Engineer: An aspartate sits on a strand of glutaredoxin 2 from Actinomycetes, facing an antibody Fv.

The target is: MKATLGITLIGRQGCHLCEEAQNILAGVIARFAAENPLIEYVIDDVDVDSDLELRDKYSDEVPVLLINGQQVAFLKFDADRIYSRLGDFAKN

The starting Fv is: VH: QVQLVQSGAEVKKPGASVKVSCKVSGYTFRRRLAHWVRQAPGKGLEWMGGFDLLEFKIIYAQKFQGRVTMTEDTSTDTAYMELSSLRSEDTAVYYCATRVPGSYGLYVLDPWGQGTLVTVSS VL: QSVVTQPPSVSAAPGQKVTISCSGSSSNIGGNYVSWYQQLPGTAPKLLIYDDNKRPSGIPDRFSGSKSGTSATLGITGLQTGDEADYYCGTWDSSLKAYVFGGGTKLTVL

A model of the two together, with the target as the first chain:
Amino acid sequence: MKATLGITLIGRQGCHLCEEAQNILAGVIARFAAENPLIEYVIDDVDVDSDLELRDKYSDEVPVLLINGQQVAFLKFDADRIYSRLGDFAKN
Amino acid sequence: QVQLVQSGAEVKKPGASVKVSCKVSGYTFRRRLAHWVRQAPGKGLEWMGGFDLLEFKIIYAQKFQGRVTMTEDTSTDTAYMELSSLRSEDTAVYYCATRVPGSYGLYVLDPWGQGTLVTVSS
Amino acid sequence: QSVVTQPPSVSAAPGQKVTISCSGSSSNIGGNYVSWYQQLPGTAPKLLIYDDNKRPSGIPDRFSGSKSGTSATLGITGLQTGDEADYYCGTWDSSLKAYVFGGGTKLTVL
């Protein structure tokens, strides 16, 4: 049975920080997946305005990164910290 | 293009179980956010359950809680829906559906499988 | 009864336009993005409109979506006989914690 990482980026259309975060995250995922080819990935982008619960919880914090449903980054993304957190979730 | 191909039609007796498969192909990161929707003959669409990306778990419509189990086999890229304690009113076409990459809506269902007719009769 | 309602049927002649309504509440249509699905006879549903008003690639611009308050509308212009189908709105309901479909609308092109 493969380990599964759920990677969810919560953002808003027209948000410059969200575009920057998406670029950083794409690079980190590509690097992590190349080094961890046996891990299964579920990767998705979500519009914070699509859902009442998302808006209430995250509207002031976008971009938000969830790994396996847990918030690990918001606003400004750090590639090395995100890479490390992916490793933490892959172990469990 | 992502494609969903479902197992063939089944005829079941009341009280039995059915397990419908949905093989997903044509993606690069193995997205398997499967949802299941059924449609009784001449009736509308009814959502049965699916993957909640935010809590990272499968959730079921209340009507089916306790009778339905949804699973995935990542080695074969196949999702399954098993419905137990079948009754005649469970006669329906059962669809799987997923999200396309890059969708902003949590529950935008595309594409859909071709459907699997399950007939429950004595 | 569905918590989101649609008229059971609508009809119009080829070349005309039609709208299909989808009425709900603040816990579904009013707070959450709406999708529209087309189901041609004997086929699986197909996504027509997502995120209230956006079209997937391959869907012609004569199909449109809009939303006002707790009501969503699918618009179809330049009707063709091939548009004869059932149409469903769908959205999340935050109160039920479930995805809900409208009851469906049968479009007849006369």
């Amino acid at each position: 049975m493969k380990a599964t990482l759920g990677i969810t980026l919560i953002g808003r259309q027209g948000c410059h920080l969200c575009e920057e975060a998406q670029n950083i995250l794409a690079g980190v995922i590509a690097r992590f997946a190349a080094e961890n080819p046996l891990i299964e990935y579920v990767i998705d982008d979500v519009d914070v305005d699509s859902d009442l619960e998302l808006r209430d919880k995250y509207s002031d914090e976008v971009p938000v990164l969830l790994i396996n449903g847990q918030q690990v980054a918001f606003l400004k993304f750090d590639a090395d910290r995100i890479y490390s957190r992916l490793g933490d979730f892959a172990k469990n | 293009q992502v494609q969903l191909v479902q197992s063939g039609a089944e005829v079941k007796k009341p009280g039995a179980s059915v397990k419908v498969s949905c093989k997903v192909s044509g993606y690069t990161f193995r997205r398997r956010l499967a949802h299941w929707v059924r449609q009784a003959p001449g009736k509308g669409l009814e959502w049965m359950g699916g993957f909640d990306l935010l809590e990272f778990k499968i959730i079921y419509a209340q009507k089916f809680q306790g009778r339905v189990t949804m699973t995935e086999d990542t080695s074969t890229d196949t999702a399954y829906m098993e419905l137990s304690s079948l009754r005649s009113e469970d006669t329906a076409v059962y669809y799987c559906a997923t999200r396309v990459p890059g969708s902003y809506g949590l529950y935008v269902l595309d594409p859909w499988g071709q459907g699997t007719l399950v007939t429950v009769s004595s | 009864q569905s918590v989101v309602t649609q008229p059971p049927s609508v009809s119009a002649a080829p070349g005309q336009k039609v709208t299909i309504s989808c009425s709900g509440s603040s816990s579904n249509i009013g707070g959450n993005y709406v999708s529209w699905y087309q189901q041609l006879p004997g086929t699986a549903p197909k996504l027509l409109i997502y995120d209230d008003n956006k079209r997937p690639s391959g869907i012609p611009d004569r199909f449109s979506g809009s939303k006002s308050g707790t009501s969503a509308t699918l618009g179809i212009t330049g009707l063709q006989t091939g548009d004869e189908a059932d149409y469903y709105c769908g959205t999340w309901d935050s109160s039920l914690k479930a995805y809900v479909f409208g009851g469906g609308t049968k479009l007849t092109v006369l």

HC and LC mark the antibody's heavy and light chains, each numbered sequentially. What surrounds that aspartate?

Analyst: Target D44 pairs with HC R99. Nearby, HC F29 covers target Y41 and I43, while the light chain meets the stretch from target D47 to R55. All structures and binding changes here are computed, with no measurement to confirm them.

Engineer: With HC R30->N, is binding tightened or loosened?

Analyst: Greatly tightened, by the prediction. Arginine only grazes target E40 and Y41, whereas asparagine rests against target I43 and hydrogen-bonds to its backbone. A short amide seems well suited to this strand. The variant becomes the current lead.

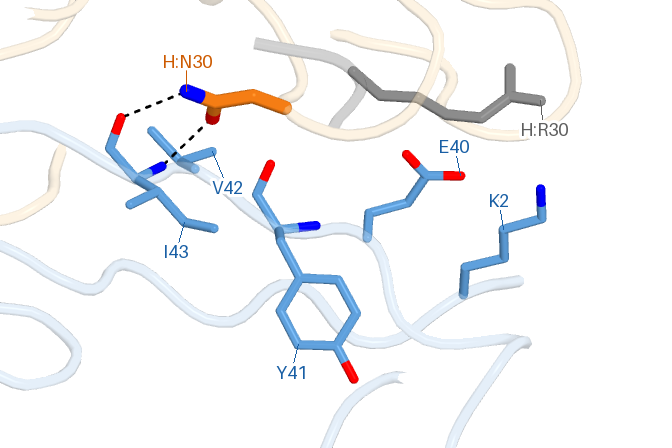
HC R30->N beside target Y41 and I43, with the old side chain gray, the new one orange and target residues blue. In every panel, a dashed line is a polar contact in that particular model; some don't hold up in repeat predictions, and the text doesn't count them.

Engineer: If HC R99->D were made, would binding suffer?

Analyst: Yes, badly, in the model. An acid replaces the arginine paired with target D44, so repulsion is plausible, though the variant cannot be placed reliably.

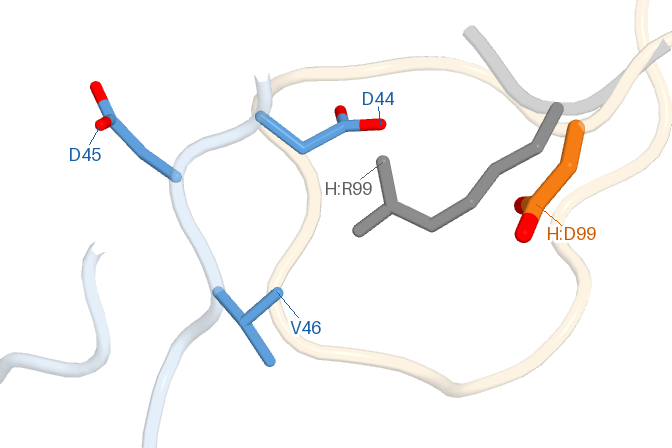
HC R99->D laid onto the earlier design's pose, near target D44 and D45.

Engineer: How does HC R99->F compare with the current lead?

Analyst: It is predicted to bind far more weakly. Phenylalanine loses the salt bridge and finds no lasting contact. The pose shifts, and HC F29 leaves target A33, Y41 and I43, suggesting that the charge pair steadies other contacts.

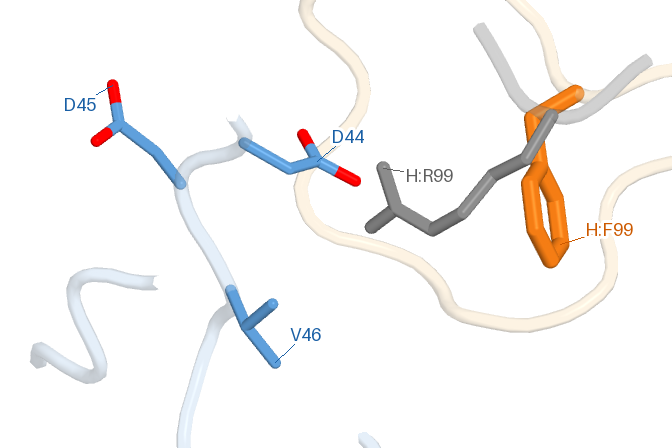
HC R99->F near target D44, D45 and V46.

Engineer: Is HC F56->Y expected to increase affinity?

Analyst: No, a large decrease is expected. Phenylalanine lies against target T4, G6 and N68; tyrosine lies against N68 and G69, and HC F29 again loses packing. The hydroxyl may fit poorly where the plain ring sits.

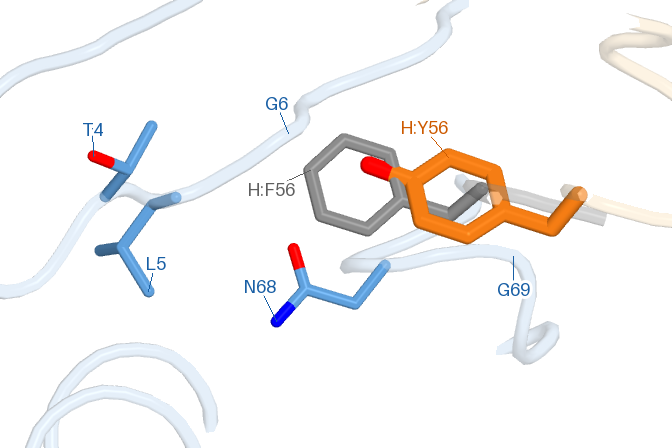
HC F56->Y near target T4, G6 and N68.

Engineer: Does HC F56->Y / HC V100->I / LC Y33->F tighten or loosen binding?

Analyst: The model has it loosening sharply. HC Y56 hydrogen-bonds to target N68 but again leaves T4 and G6. LC F33 keeps the ring's packing but loses the hydrogen bond to target D47. Neither residue at HC 100 makes steady contact, and HC N30 loses target I43. The blame cannot be apportioned, though HC F56->Y is costly alone.

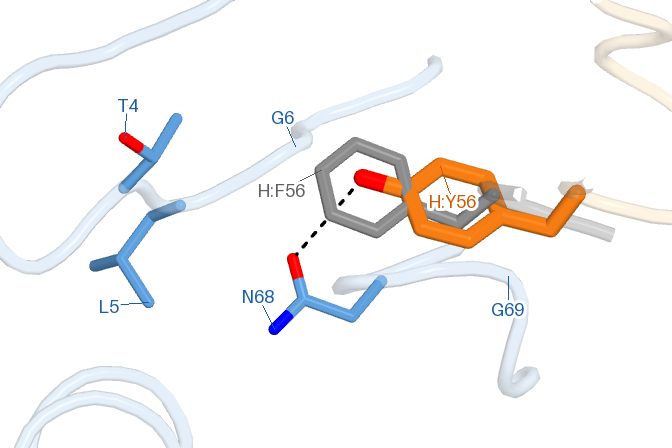
HC F56->Y near target G6, N68 and G69.

Engineer: Would HC L33->Y hurt binding?

Analyst: No, predicted binding holds about steady. Either side chain rests on target V42, so the larger ring apparently adds little. The current lead keeps leucine.

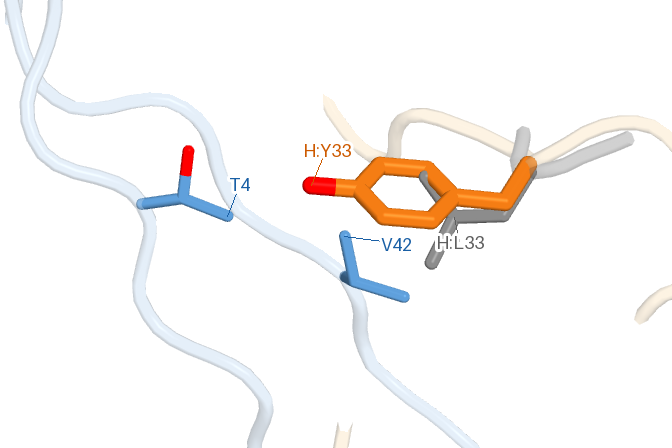
HC L33->Y near target T4 and V42.

Engineer: Describe how HC F29->V / HC P101->G / HC L106->I binds.

Analyst: Far more weakly than the current lead, as modelled. Phenylalanine spans target I29, A33, Y41 and I43, while valine merely brushes Y41. HC 101 stays marginal, and HC I106 gains packing on target V46 and L54. Lost aromatic coverage is a likely cost, though glycine may also loosen its loop.

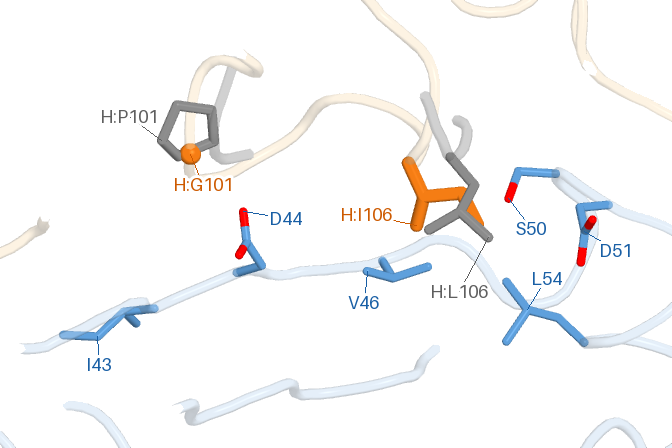
HC L106->I / HC P101->G near target D44, V46 and L54.

Engineer: Should HC L53->N / HC L54->P / HC G102->Y raise affinity?

Analyst: No, a decrease is expected. Asparagine adds hydrogen bonds to target D44 and the I7 and V42 backbones. However, proline trades target L54 for T8, and tyrosine loses glycine's backbone bond to target D44. Light-chain bonds to target L52 and R55 also vanish, so the losses seem to outweigh the gains.

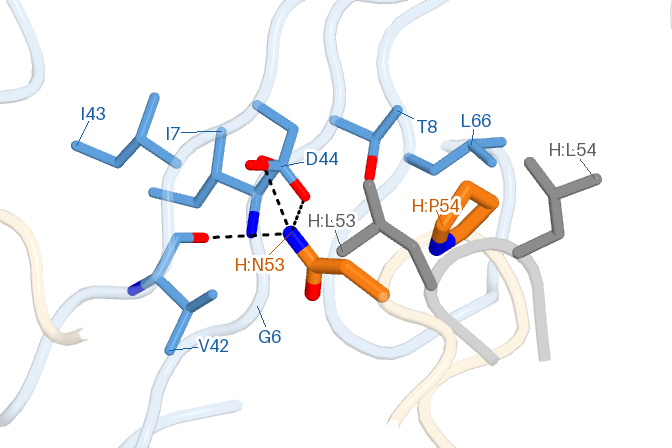
HC L53->N / HC L54->P near target T8, V42 and D44.

Engineer: With HC F29->I / HC N30->M / LC Y33->H, is binding tighter or looser?

Analyst: Much looser, by computation. The mutations remove the ring covering target Y41, the amide bonded to target I43 and the hydroxyl bonded to target D47. Without a dependable pose, the new contacts are unknown.

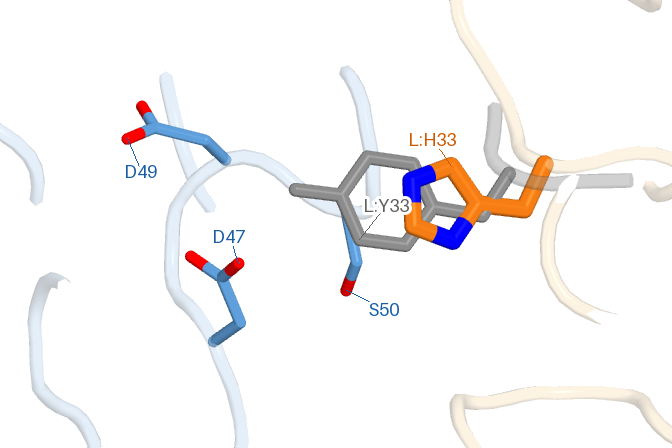
LC Y33->H near target D47, D49 and S50.

Engineer: Would binding suffer with HC V100->N?

Analyst: No, it is predicted to improve, and this becomes the current lead. Neither residue holds a target contact, so any explanation is indirect. HC R99 gains packing on target D44, and HC Y104 on target D45 and D47, perhaps because their loop settles differently.

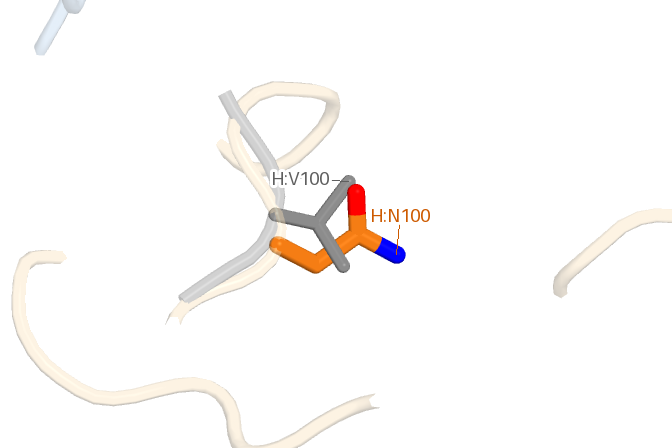
HC V100->N, with no target residue close enough to draw.

Engineer: How does HC F29->L / HC L106->H / LC S27->I compare?

Analyst: Its modelled binding is weaker. HC L29 keeps target Y41 and I43 but loses I29 and A33. Histidine hydrogen-bonds to target D51 but gives up leucine's packing on V46 and L54. LC I27 settles onto target L52, apparently too little to repay the lost hydrophobic contact.

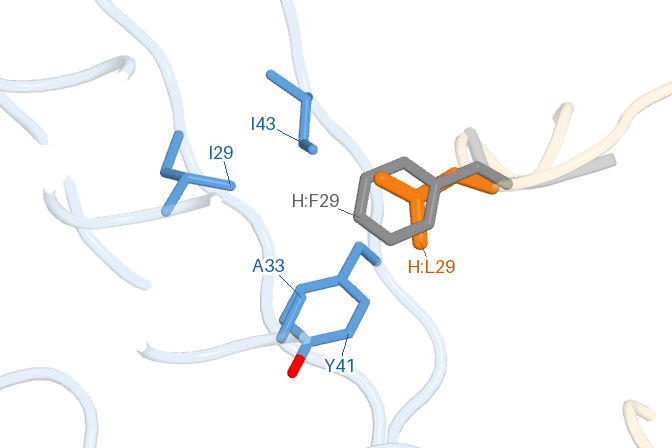
HC F29->L near target I29, A33, Y41 and I43.

Engineer: Is higher affinity expected from HC L53->P / LC N32->S / LC K54->Q?

Analyst: No, lower affinity is expected. Proline still meets target D44, serine swaps a hydrogen bond to the target L52 backbone for packing on D51, and glutamine drops a faint contact with target Q13. The lost bond may matter, but this round does not isolate it.

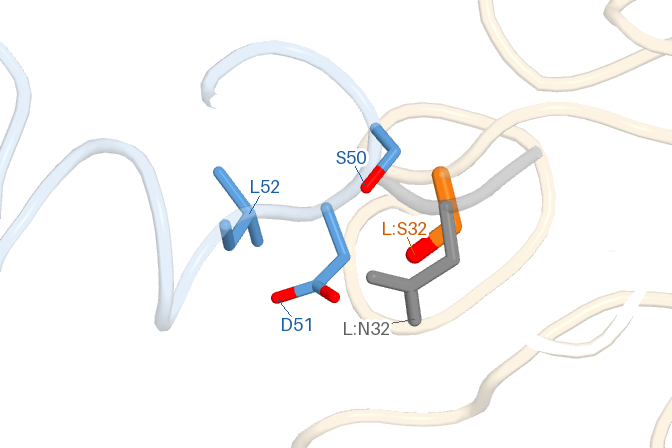
LC N32->S near target D51 and L52.

Engineer: Does HC L53->K tighten binding or loosen it?

Analyst: It loosens it, in the prediction. Lysine keeps the packing on target D44 and adds a salt bridge, so the contacts do not explain the result. With HC R99 already there, a second charge may not repay the cost of shedding its water.

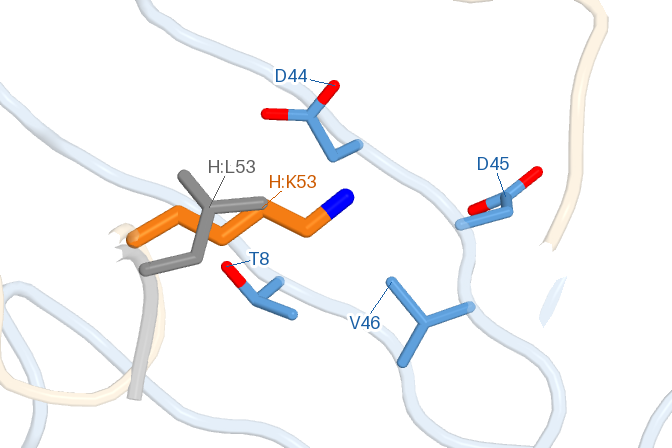
HC L53->K near target T8 and D44.

Engineer: If HC L53->I / HC L54->I / HC Y104->K were made, would binding suffer?

Analyst: No, computed binding improves. HC I53 stays on target D44 and adds a backbone bond to T8, while HC I54 extends from target L54 to L66. Lysine keeps tyrosine's backbone bond to target D47, adds one to S50 and forms a salt bridge with D45. Pairing with a separate acid plausibly helps, but no mutation earns the credit alone. All three enter the current lead.

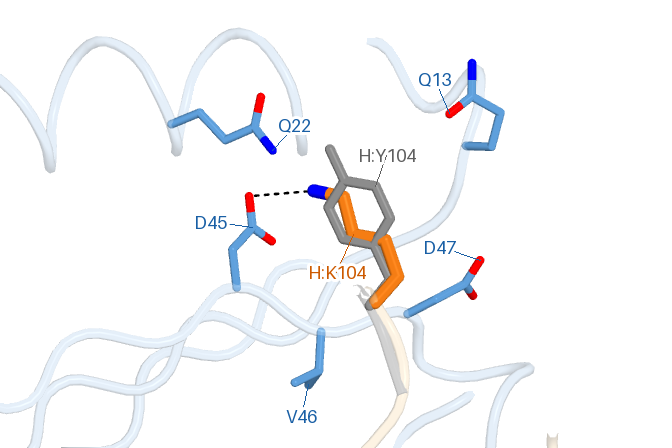
HC Y104->K near target D45 and D47.

Engineer: Describe binding with HC R99->N.

Analyst: It is predicted to be weaker than the current lead's. Asparagine hydrogen-bonds to target D44, which seemingly cannot replace arginine's salt bridge and packing.

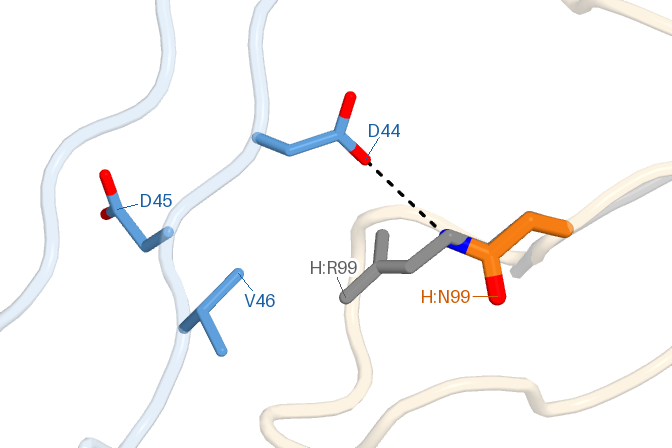
HC R99->N near target D44 and D45.

Engineer: Is LC S94->F expected to increase affinity?

Analyst: No real change is expected. Serine touches target L52 and E53, and phenylalanine only E53, so the ring seems to find no extra hydrophobic surface. Serine stays.

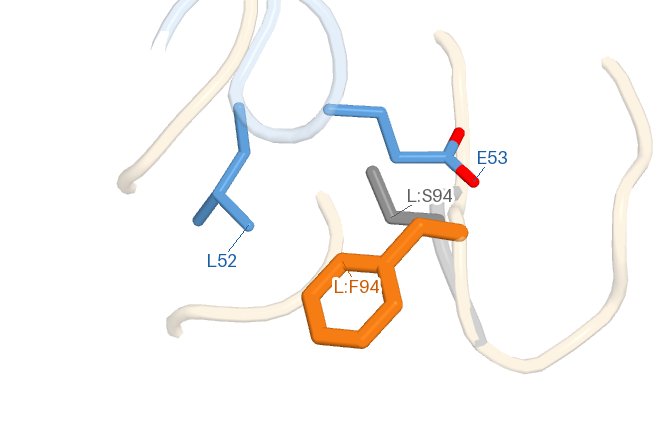
LC S94->F near target L52 and E53.

Engineer: Which design comes out best overall?

Analyst: The one carrying HC R30->N / HC L53->I / HC L54->I / HC V100->N / HC Y104->K. It is predicted to bind far better than the start, with a confidently modelled interface.

Its sequence is: VH: QVQLVQSGAEVKKPGASVKVSCKVSGYTFNRRLAHWVRQAPGKGLEWMGGFDIIEFKIIYAQKFQGRVTMTEDTSTDTAYMELSSLRSEDTAVYYCATRNPGSKGLYVLDPWGQGTLVTVSS VL: QSVVTQPPSVSAAPGQKVTISCSGSSSNIGGNYVSWYQQLPGTAPKLLIYDDNKRPSGIPDRFSGSKSGTSATLGITGLQTGDEADYYCGTWDSSLKAYVFGGGTKLTVL

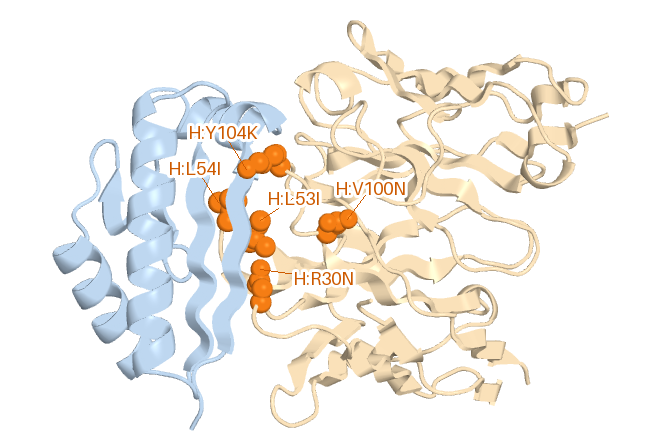
The final complex, with the target pale blue, the binder pale orange and side chains that differ from the start as orange spheres.

Engineer: What does this target want from a binder?

Analyst: The predictions favor arginine at HC 99 against target D44, asparagine at HC 30 for the target I43 backbone, and phenylalanines at HC 29 and HC 56 for packing. They also favor asparagine at HC 100 and, as a set, isoleucines at HC 53 and HC 54 with lysine at HC 104 facing target D45. Hydrophobic HC L106 and the hydrogen-bonding LC N32 and LC Y33 look worth keeping, though they change only alongside other mutations. The predictions argue against removing the positive charge at HC 99, adding one at HC 53, putting a hydroxyl on HC F56 and, less certainly, shrinking HC F29.